The target is the anti-adapter protein IraM from *Escherichia coli*, and the binder is a nanobody. Each chain is numbered sequentially as shown.

Target sequence: MKWIVIDTIIQPSCGISFSAIWGNMKMIIWYQSTIFLPPGSIFTPVKSGIILKDKEYPITIYNIAPFNKDLWSLLKSSQGCPP
Starting binder, the first reference: QVQLQESGGGLVEAGGSLRLSCLGSGLTIGRYVMGWFRQAPGKEREFVASIGYTGRVTNYADSVKGRFTISRDNAKNTVYLQMSSLKPEDTAVYYCAGFTVDTDAVWGQGTQVTVSS

Modelled complex:
């Protein structure tokens, strides 16, 4: 299953990135900011991280949830690290 | 009414080339991540190519890498798929799609591509 990145928010003070993605539905994924996933990127989630351009990148995925517009707007406006 | 309309499909011999176009109406495609998908008879729809908002980020299915090129002209509200070195396995209906955080995905009606041996 390949996921398309729609948009990405980086919270530099926290080292956390949030991406809106399309697979068979729209979702939000929280992950460690060790890699940047620009809009238009395609990746495959795996147990240890992601596969991007045929290479496995070990990244910490903190959460995956269905897309919610109010949550996304809050993440865009957030300046601090969530607990 | 937001619509995507594909064009440029047709019958072509193996080894040939086609250029598909996807024109947006009622939407500004520059605000969308755009993609091409295809569906052969009796198969599930599969990803072909994607392109980011400015055109700088592109990605391809392994089966089409090196043969197909996605591009966009946001001033003309159009996305393209240049197809080269076509194979009978590329025979399918090709769909354009657009994705944004603000709206549901938008899909075109598709254009038939038939590659004869």
């Amino acid at each position: 299953m390949k996921w398309i990145v729609i948009d990405t928010i980086i919270q530099p003070s926290c080292g956390i990135s949030f991406s809106a993605i399309w697979g068979n539905m729209k979702m939000i994924i929280w992950y460690q900011s060790t890699i940047f996933l620009p809009p238009g990127s395609i990746f495959t989630p795996v147990k240890s991280g992601i596969i991007l351009k045929d290479k496995e990148y070990p990244i910490t995925i903190y959460n995956i949830a269905p897309f919610n517009k109010d949550l996304w707007s809050l993440l865009k406006s957030s300046q601090g690290c969530p607990p | 009414q937001v619509q995507l309309q594909e064009s440029g499909g047709g019958l072509v011999e193996a080894g040939g080339s086609l250029r598909l176009s996807c024109l947006g109406s009622g939407l500004t495609i520059g605000r969308y991540v755009m993609g091409w998908f295809r569906q052969a008879p009796g198969k599930e729809r599969e990803f072909v190519a994607s392109i980011g908002y400015t055109g700088r980020v592109t990605n391809y299915a392994d089966s089409v890498k090196g043969r197909f090129t996605i591009s966009r002209d946001n001033a003309k509200n159009t996305v393209y798929l240049q197809m080269s070195s076509l194979k009978p396995e590329d025979t399918a209906v090709y769909y354009c799609a657009g994705f944004t955080v603000d709206t549901d995905a938008v899909w075109g009606q598709g254009t038939q591509v038939t590659v004869s041996s």

Structures and outcomes alike are computed here: each effect on binding is a model's reasonable guess, not a measurement.

### Trial 1: V33L

Val33 sits in CDR1 of the binder. In the reference it packed against two target residues, Ile6 in a strand and Pro39 in a loop. The mutation V33L kept the side chain hydrophobic but made it one carbon larger.

V33L was predicted to be damaging, by a wide margin, and the reference stayed as it was. The model did not settle on a dependable placement for the variant, so no new contacts can be read from it. Since leucine is as greasy as valine, the likelier problem is size or shape in a close-fitting spot.

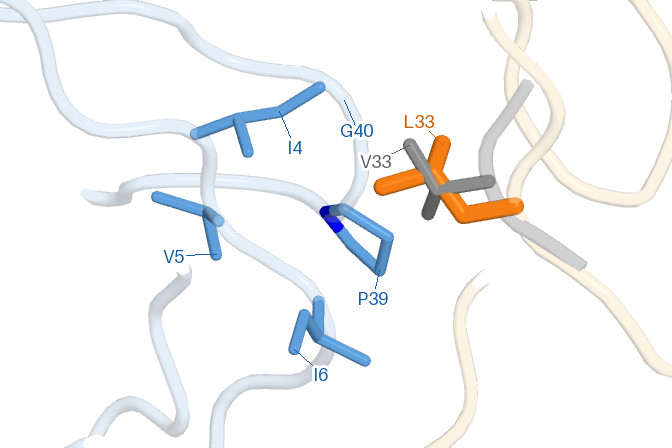
Close-up of V33L near target residues Ile4, Val5, Ile6, Pro39 and Gly40, with the old side chain in gray, the new one in orange and the target's residues in blue. Only one of the repeated predictions is pictured each time, with dashes for its possible hydrogen bonds; the description keeps to bonds found in a majority of the models.

### Trial 2: G52V

Gly52 is a CDR2 residue of the binder. Having no side chain, it made only marginal contact with the target's Pro39 and Gly40. The mutation G52V placed a branched hydrophobic side chain there.

This mutation was predicted to be strongly damaging, and the reference was kept. Again the modelled complex was too uncertain to give trustworthy contacts. A plausible reading is that the binder passes close to the target here and has little room for a side chain.

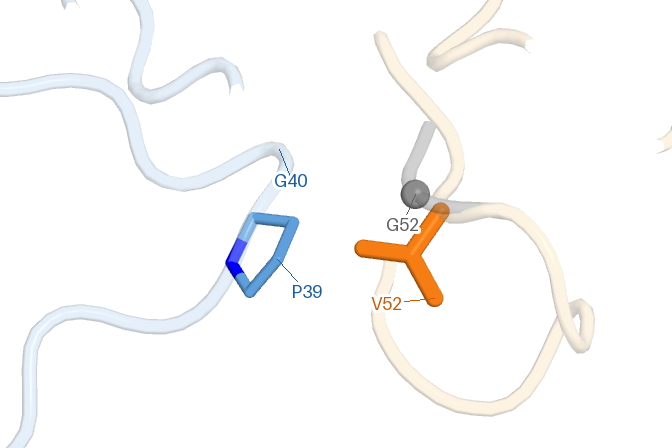
Close-up of G52V near target residues Pro39 and Gly40.

### Trial 3: A105V

Ala105, in CDR3, packed its small methyl group against Trp22, a large aromatic residue in a strand of the target. The mutation A105V enlarged that hydrophobic side chain.

The prediction was advantageous, by a plain margin, so A105V was carried forward into a new reference. Val105 still packed against Trp22, and the binder's framework residue Phe37 now reached Trp22 as well. The likely reason is that a larger hydrophobic group covers more of the tryptophan.

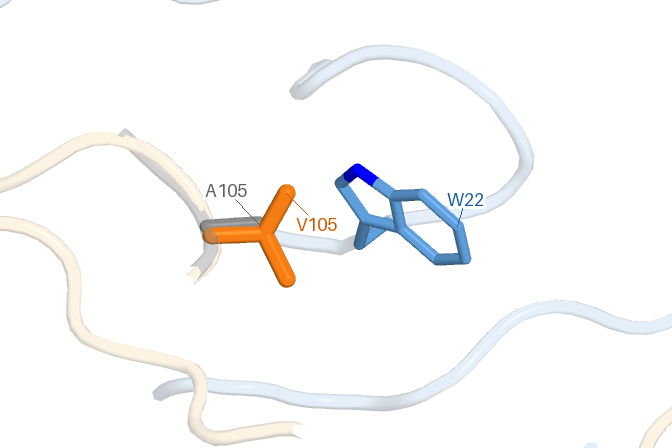
Close-up of A105V near target residue Trp22.

### Trial 4: V33I

In the new reference, Val33 of the binder packed against Ile6, Pro39 and also Gly40 of the target. The mutation V33I added one carbon, as leucine would, but kept the branch next to the backbone that valine has.

V33I was predicted to be highly damaging and was not carried forward. Ile33 still met Pro39 and Gly40 but lost Ile6, while Val57 in CDR2 lost its packing against Pro38. The extra carbon probably disturbed a snug fit, even with valine's branching preserved.

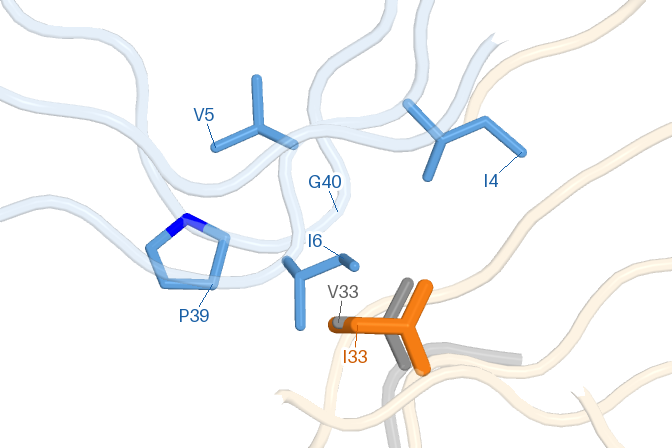
Close-up of V33I near target residues Ile4, Val5, Ile6, Pro39 and Gly40.

### Trial 5: G52P

The next mutation returned to Gly52, which still only grazed Pro39 and Gly40 of the target. G52P introduced a compact, rigid ring that also restricts the binder's own backbone.

A large damaging effect was predicted, and the reference did not change. The variant had no dependable pose, so its contacts cannot be interpreted. Proline may have suffered from the same lack of room as valine, with its rigidity as a possible further burden.

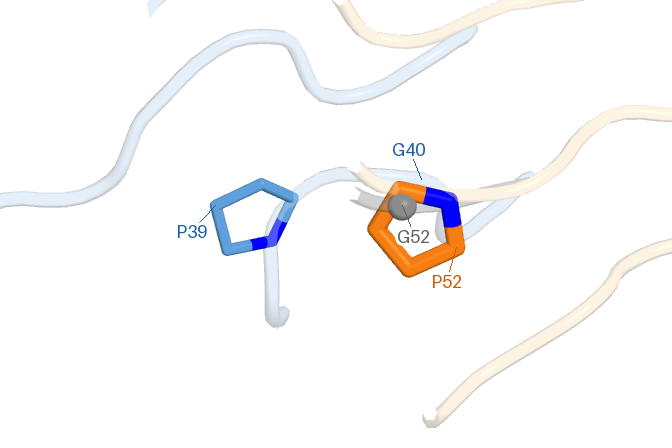
Close-up of G52P, laid onto the earlier design's pose, near target residues Pro39 and Gly40.

### Trial 6: G52Y

G52Y tested a third side chain at the same CDR2 glycine, again starting from marginal contact with the target's Pro39 and Gly40. Tyrosine is large and aromatic, and it carries a polar hydroxyl group.

It too was predicted to be damaging by a wide margin, leaving the reference in place. The model gave no reliable arrangement for Tyr52. Valine, proline and tyrosine differ greatly in character, yet all add bulk, so bulk is the simplest shared explanation.

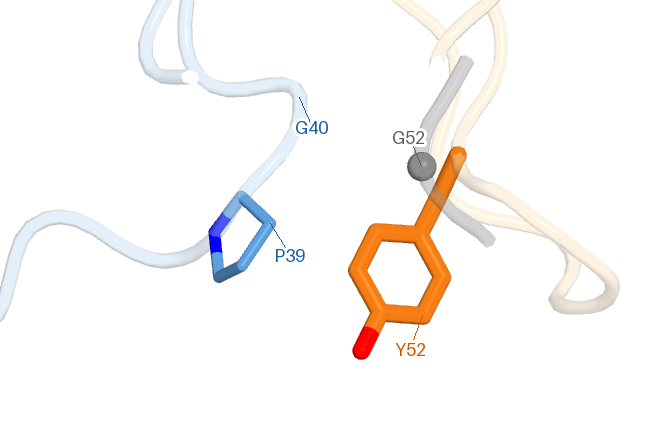
Close-up of G52Y near target residues Pro39 and Gly40.

### Trial 7: F99P

Phe99 lies in CDR3 of the binder. Its aromatic ring packed against Ile4, Ile6 and Trp22, a hydrophobic group on the target's strands. The mutation F99P replaced that ring with a much smaller, rigid side chain.

F99P was predicted to be severely damaging, so Phe99 remained in the reference. No trustworthy pose emerged for the variant. Proline offers far less hydrophobic surface than phenylalanine, which probably left this greasy patch poorly covered.

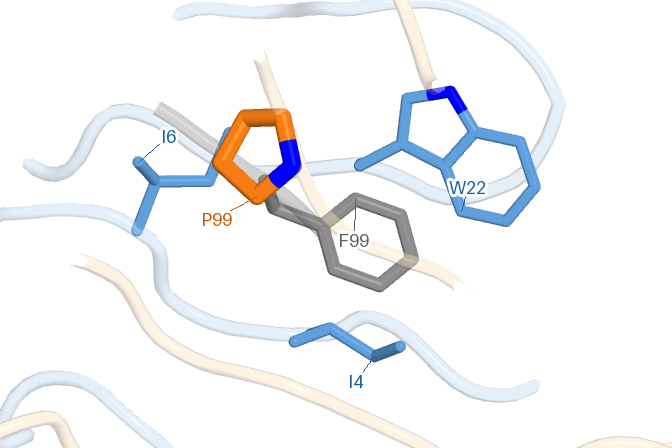
Close-up of F99P, laid onto the earlier design's pose, near target residues Ile4, Ile6 and Trp22.

### Trial 8: Y53V

Tyr53, in CDR2, did two jobs in the reference. Its side chain hydrogen-bonded to the backbone of the target's Ile6, and it also packed against Pro39. The mutation Y53V kept some hydrophobic character but removed both the aromatic ring and the hydroxyl group.

The change was predicted to be damaging, though less drastically than F99P, and it was dropped. Val53 held no lasting contact with the target. It is smaller and cannot form a side-chain hydrogen bond, which likely accounts for the loss.

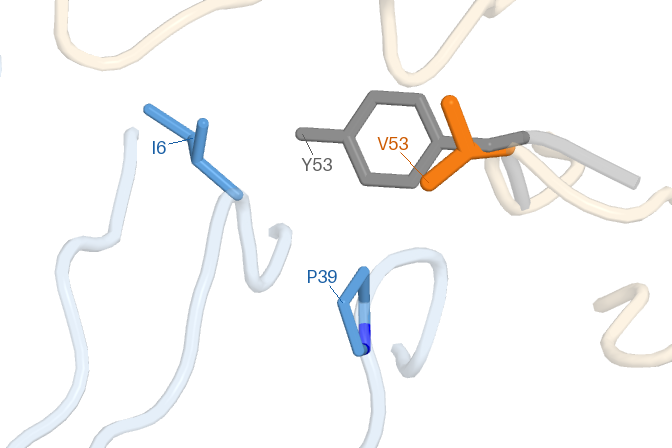
Close-up of Y53V near target residues Ile6 and Pro39.

### Trial 9: V33L on the newer reference

V33L was tested again, this time with Val105 already in the binder. Val33 now packed against Ile6, Pro39 and Gly40 of the target, one more residue than in the first test.

The mutation was once more predicted to be damaging, and strongly so. This time contacts could be read: Leu33 packed against Ile4, Pro39 and Gly40, but not Ile6. Elsewhere, Val57 lost Pro38 and Asn59 lost Ser41. A larger side chain in a tight spot, shifting its neighbors, is a reasonable inference.

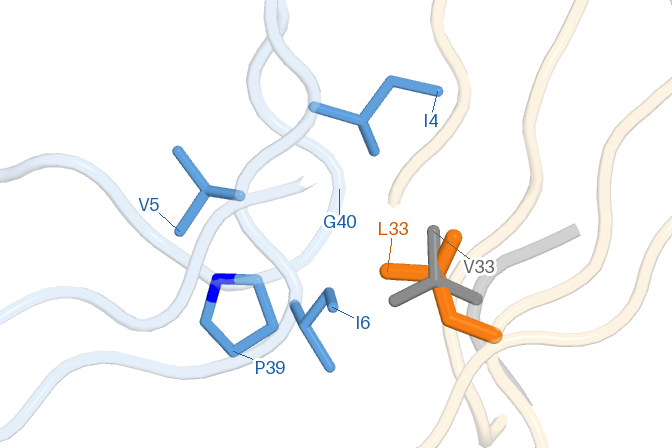
Close-up of V33L on the newer reference, near target residues Ile4, Val5, Ile6, Pro39 and Gly40.

### Trial 10: T100S

Thr100 is a CDR3 residue whose listed contact came from its backbone, which hydrogen-bonded to Lys26 in a target strand. The mutation T100S kept the hydroxyl group and removed a methyl group.

T100S was predicted to be advantageous, and it joined A105V in the reference. The backbone hydrogen bond to Lys26 survived, and Val57 in CDR2 gained packing against the target's Ser41. These contacts do not clearly explain the gain; the smaller side chain may simply have settled more easily.

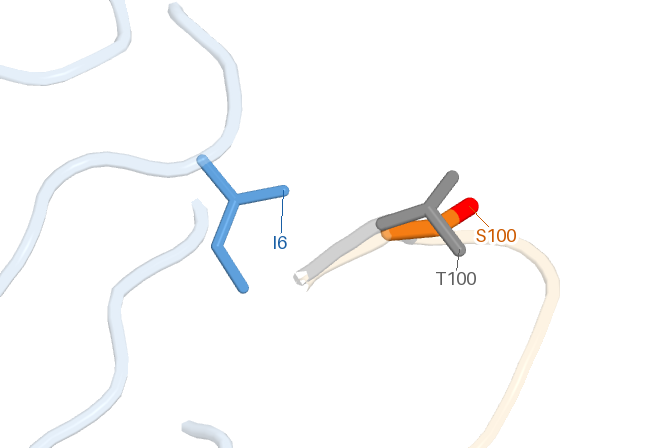
Close-up of T100S near target residue Ile6.

### Trial 11: D102R

Asp102, in CDR3, lay near two positively charged target residues, Lys26 and Lys69, though its contact with them was slight. The mutation D102R replaced a negative charge with a positive one on a longer side chain.

The model predicted a heavily damaging effect, so Asp102 was retained. No reliable pose was found for Arg102. The likely cause is electrostatic: a positive side chain would be expected to repel the nearby lysines, whereas aspartate suits them.

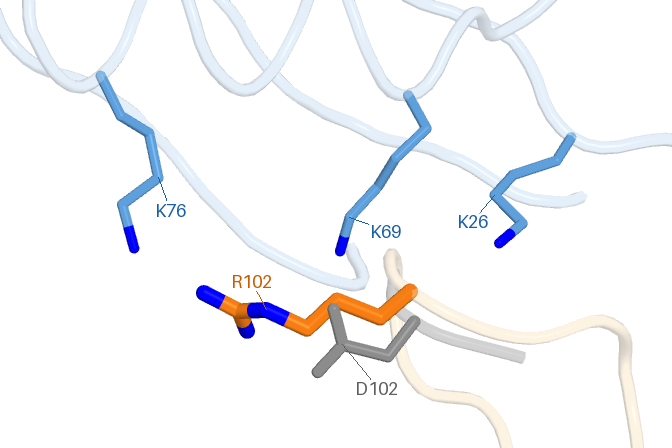
Close-up of D102R, laid onto the earlier design's pose, near target residues Lys26, Lys69 and Lys76.

### Trial 12: Y53L

Tyr53 of the binder still hydrogen-bonded through its side chain to the backbone of Ile6 and packed against Pro39. Y53L put a hydrophobic side chain there that is larger than valine but lacks both a ring and a polar group.

Y53L was predicted to be damaging, by a plain rather than extreme margin, and the reference stood. Leu53 kept no steady contact with the target, and Val57 lost its packing against Ser41. Together with Y53V, this suggests that hydrophobicity alone does not replace what tyrosine provides.

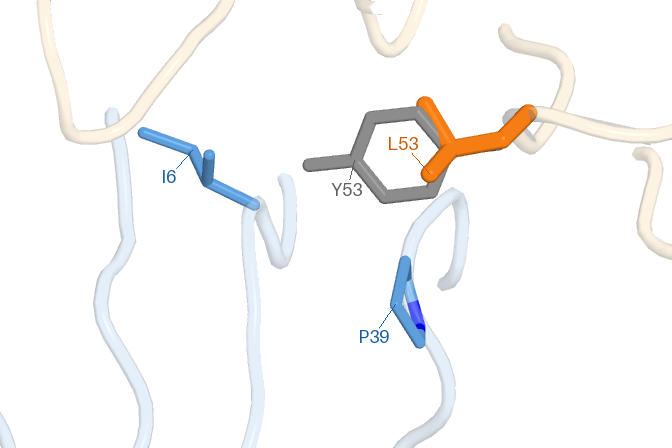
Close-up of Y53L near target residues Ile6 and Pro39.

### Trial 13: N59D

Asn59, in CDR2, used its side chain to hydrogen-bond to the backbone of the target's Gly40, and it packed against Ser41 and Ile42. The mutation N59D barely altered the size of the side chain but gave it a negative charge.

This was predicted to be an advantageous mutation, and Asp59 entered the reference. The packing against Ser41 and Ile42 remained, the side-chain hydrogen bond moved to the backbone of Ile42, and a salt bridge formed with the target's Lys53. That new pairing of opposite charges is the probable source of the gain.

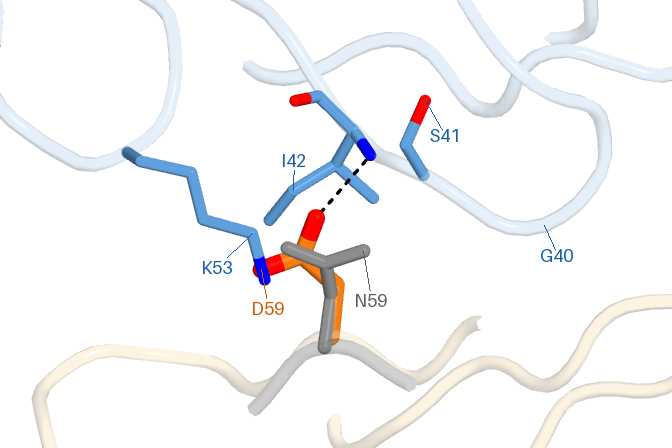
Close-up of N59D near target residues Gly40, Ser41, Ile42 and Lys53.

### Trial 14: D59I

Asp59 now packed against Ser41 and Ile42, hydrogen-bonded to the backbone of Ile42 and formed a salt bridge with Lys53. The mutation D59I exchanged this charged side chain for a branched hydrophobic one.

D59I was predicted to be damaging by a large margin, and Asp59 was kept. The variant's pose was too uncertain for its contacts to be trusted. Isoleucine can neither pair with the charge on Lys53 nor form a side-chain hydrogen bond, a likely reason for the setback.

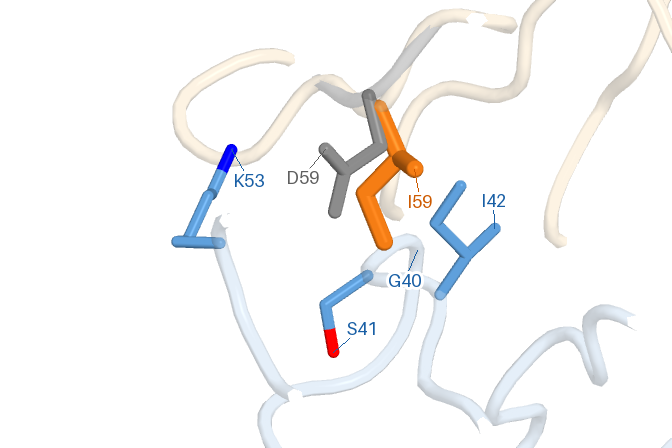
Close-up of D59I, laid onto the earlier design's pose, near target residues Gly40, Ser41, Ile42 and Lys53.

### Trial 15: D59L

D59L tried a more flexible hydrophobic side chain at the same position, against the same packing, hydrogen bond and salt bridge made by Asp59.

The prediction was again strongly damaging, with no change to the reference. Leu59 did pack against Ser41, Ile42 and Lys53, and Val101 gained Ile6. However, Phe47 lost Ile4, and Val57 lost both Gly40 and Ser41. Touching Lys53 is evidently not equivalent to neutralizing its charge, which leucine cannot do.

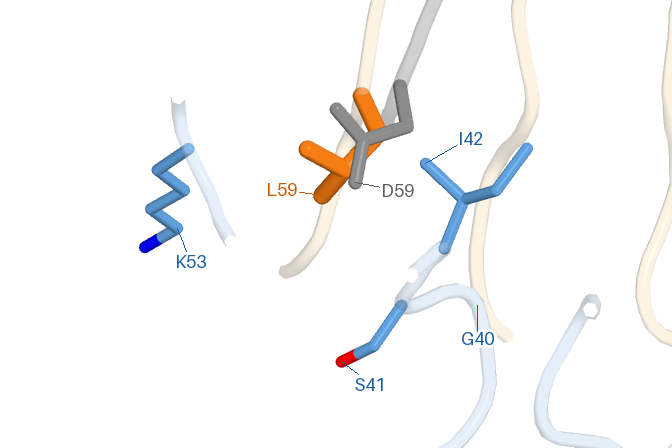
Close-up of D59L near target residues Gly40, Ser41, Ile42 and Lys53.

### Trial 16: I51H

Ile51 is a CDR2 residue that made only slight contact with the target's Gly40. The mutation I51H replaced a hydrophobic side chain with a polar aromatic ring.

I51H was predicted to be damaging, to a plain degree, and was not carried forward. His51 itself still only skimmed Gly40. Tyr53 gained a hydrogen bond to Asp7, but Asp59 lost both its packing against Ser41 and its salt bridge with Lys53. The harm was probably indirect, through that lost charge pairing.

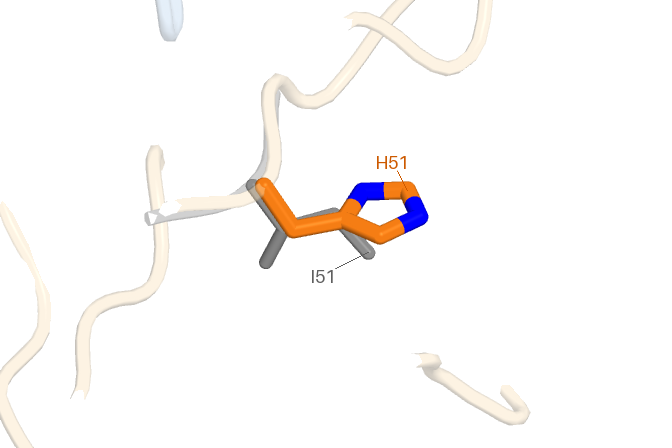
Close-up of I51H, with no target residue close enough to be drawn.

### Trial 17: D59W

At position 59, the reference still had aspartate, with its salt bridge to Lys53, its hydrogen bond to the backbone of Ile42 and its packing against Ser41 and Ile42. D59W substituted the largest aromatic side chain.

Tryptophan was predicted to be highly damaging here, and Asp59 stayed. Trp59 packed against Ile42, Leu52 and Lys53, while the binder's Trp107 gained Trp22. Added contact did not compensate, probably because tryptophan has no negative charge to offer Lys53.

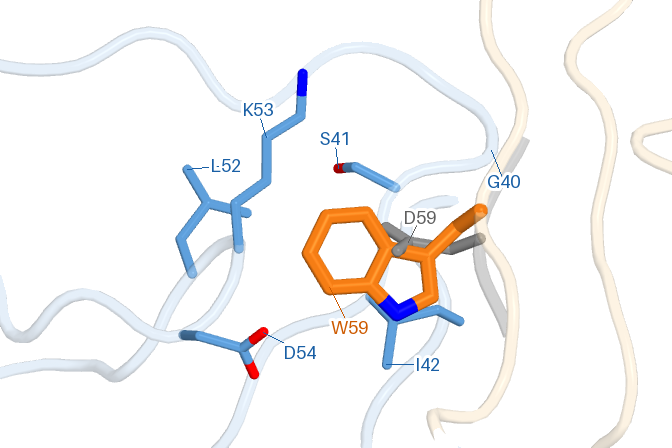
Close-up of D59W near target residues Gly40, Ser41, Ile42, Leu52, Lys53 and Asp54.

### Trial 18: V101I

Val101, in CDR3, packed against Phe67 in a loop and Trp72 in a helix of the target. The mutation V101I extended this hydrophobic side chain by one carbon.

V101I was predicted to be tolerated, with essentially no change, so the reference kept valine. Ile101 retained Phe67 and Trp72, added Ile6 and Asp7, and formed a backbone hydrogen bond to Lys26. Trp107 also gained Trp22, but Asp59 lost Ser41. The similar hydrophobic character fits a neutral result, although the contacts do not show why the additions brought no gain.

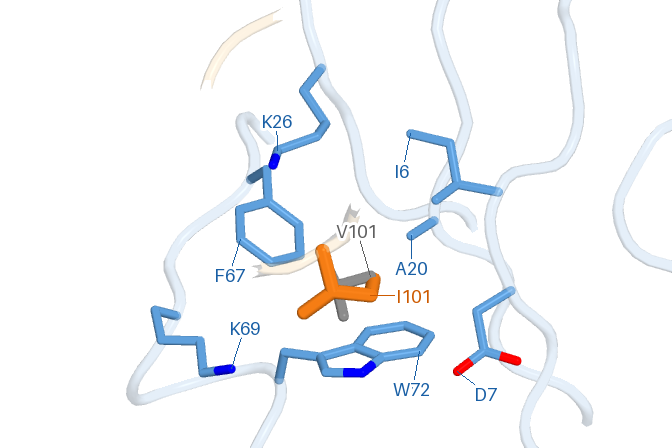
Close-up of V101I near target residues Ile6, Asp7, Ala20, Lys26, Phe67, Lys69 and Trp72.

### Trial 19: F99V

Phe99 of the binder was still packed against Ile4, Ile6 and Trp22. F99V offered a smaller side chain that, unlike proline, leaves the backbone flexible.

It was predicted to be damaging, plainly but less severely than F99P, and Phe99 was kept. Val99 held Ile6 and Trp22 but lost Ile4. Phe37 exchanged Ile4 for Trp22, Val101 gained Ile6, Trp107 gained Trp22, and Asp59 lost its salt bridge with Lys53. Valine probably covers too little of the patch that phenylalanine fills.

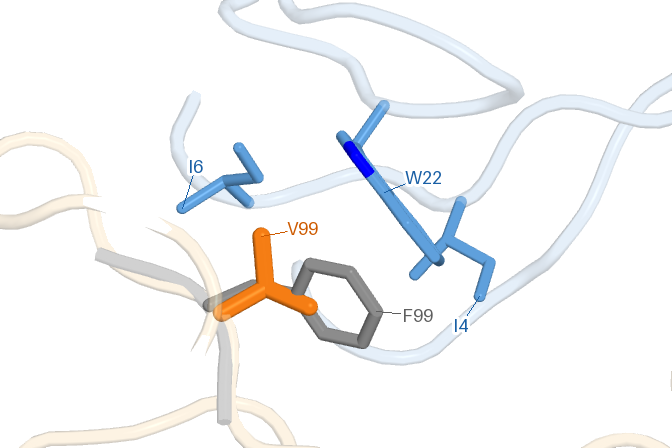
Close-up of F99V near target residues Ile4, Ile6 and Trp22.

### The final design

The best design overall was the reference left after the last trial. It carries A105V, T100S and N59D, and was predicted to be far better than the starting binder.

Final binder sequence: QVQLQESGGGLVEAGGSLRLSCLGSGLTIGRYVMGWFRQAPGKEREFVASIGYTGRVTDYADSVKGRFTISRDNAKNTVYLQMSSLKPEDTAVYYCAGFSVDTDVVWGQGTQVTVSS

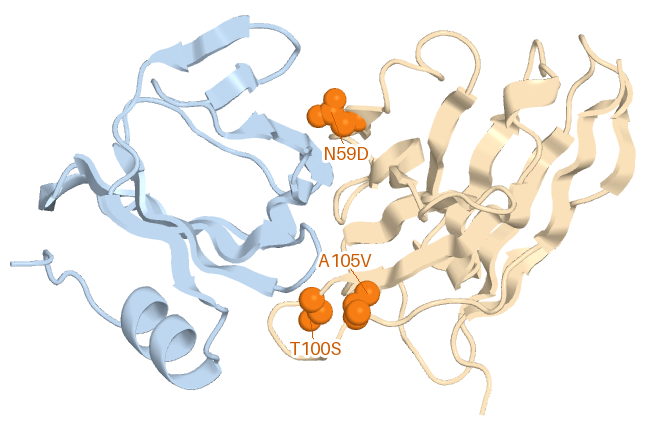
The whole final complex, with the target in pale blue, the binder in pale orange and the side chains that differ from the start as orange spheres.

### What this target wants from a binder

The predictions favor a hydrophobic center with well-placed polar contacts around it. Phe99 should stay large and aromatic to cover Ile4, Ile6 and Trp22, since both smaller replacements were predicted to be damaging. Position 105 favors valine over alanine against Trp22, and position 101 accepts valine or isoleucine near Phe67 and Trp72. Phe37 and Phe47 add packing from the framework, though neither was tested.

Fit matters as much as greasiness. Position 33 favors valine, because leucine and isoleucine were both predicted to be damaging beside Ile6 and Pro39. Position 52 favors glycine, and any added side chain is best avoided there. Position 100 favors serine over threonine, for reasons the contacts leave open.

Polar groups need the right partner. Tyr53 combines packing on Pro39 with a hydrogen bond to the backbone of Ile6, and aliphatic replacements lose both. Position 59 favors aspartate, which pairs with Lys53; uncharged asparagine ranked lower, and large hydrophobic side chains did far worse. Asp102 suits the lysines nearby and forms a salt bridge with Lys69 in the final model, so a positive charge should be avoided there. Position 51 barely meets the target, yet histidine there was predicted to be damaging, a reminder that residues behind the interface can matter too.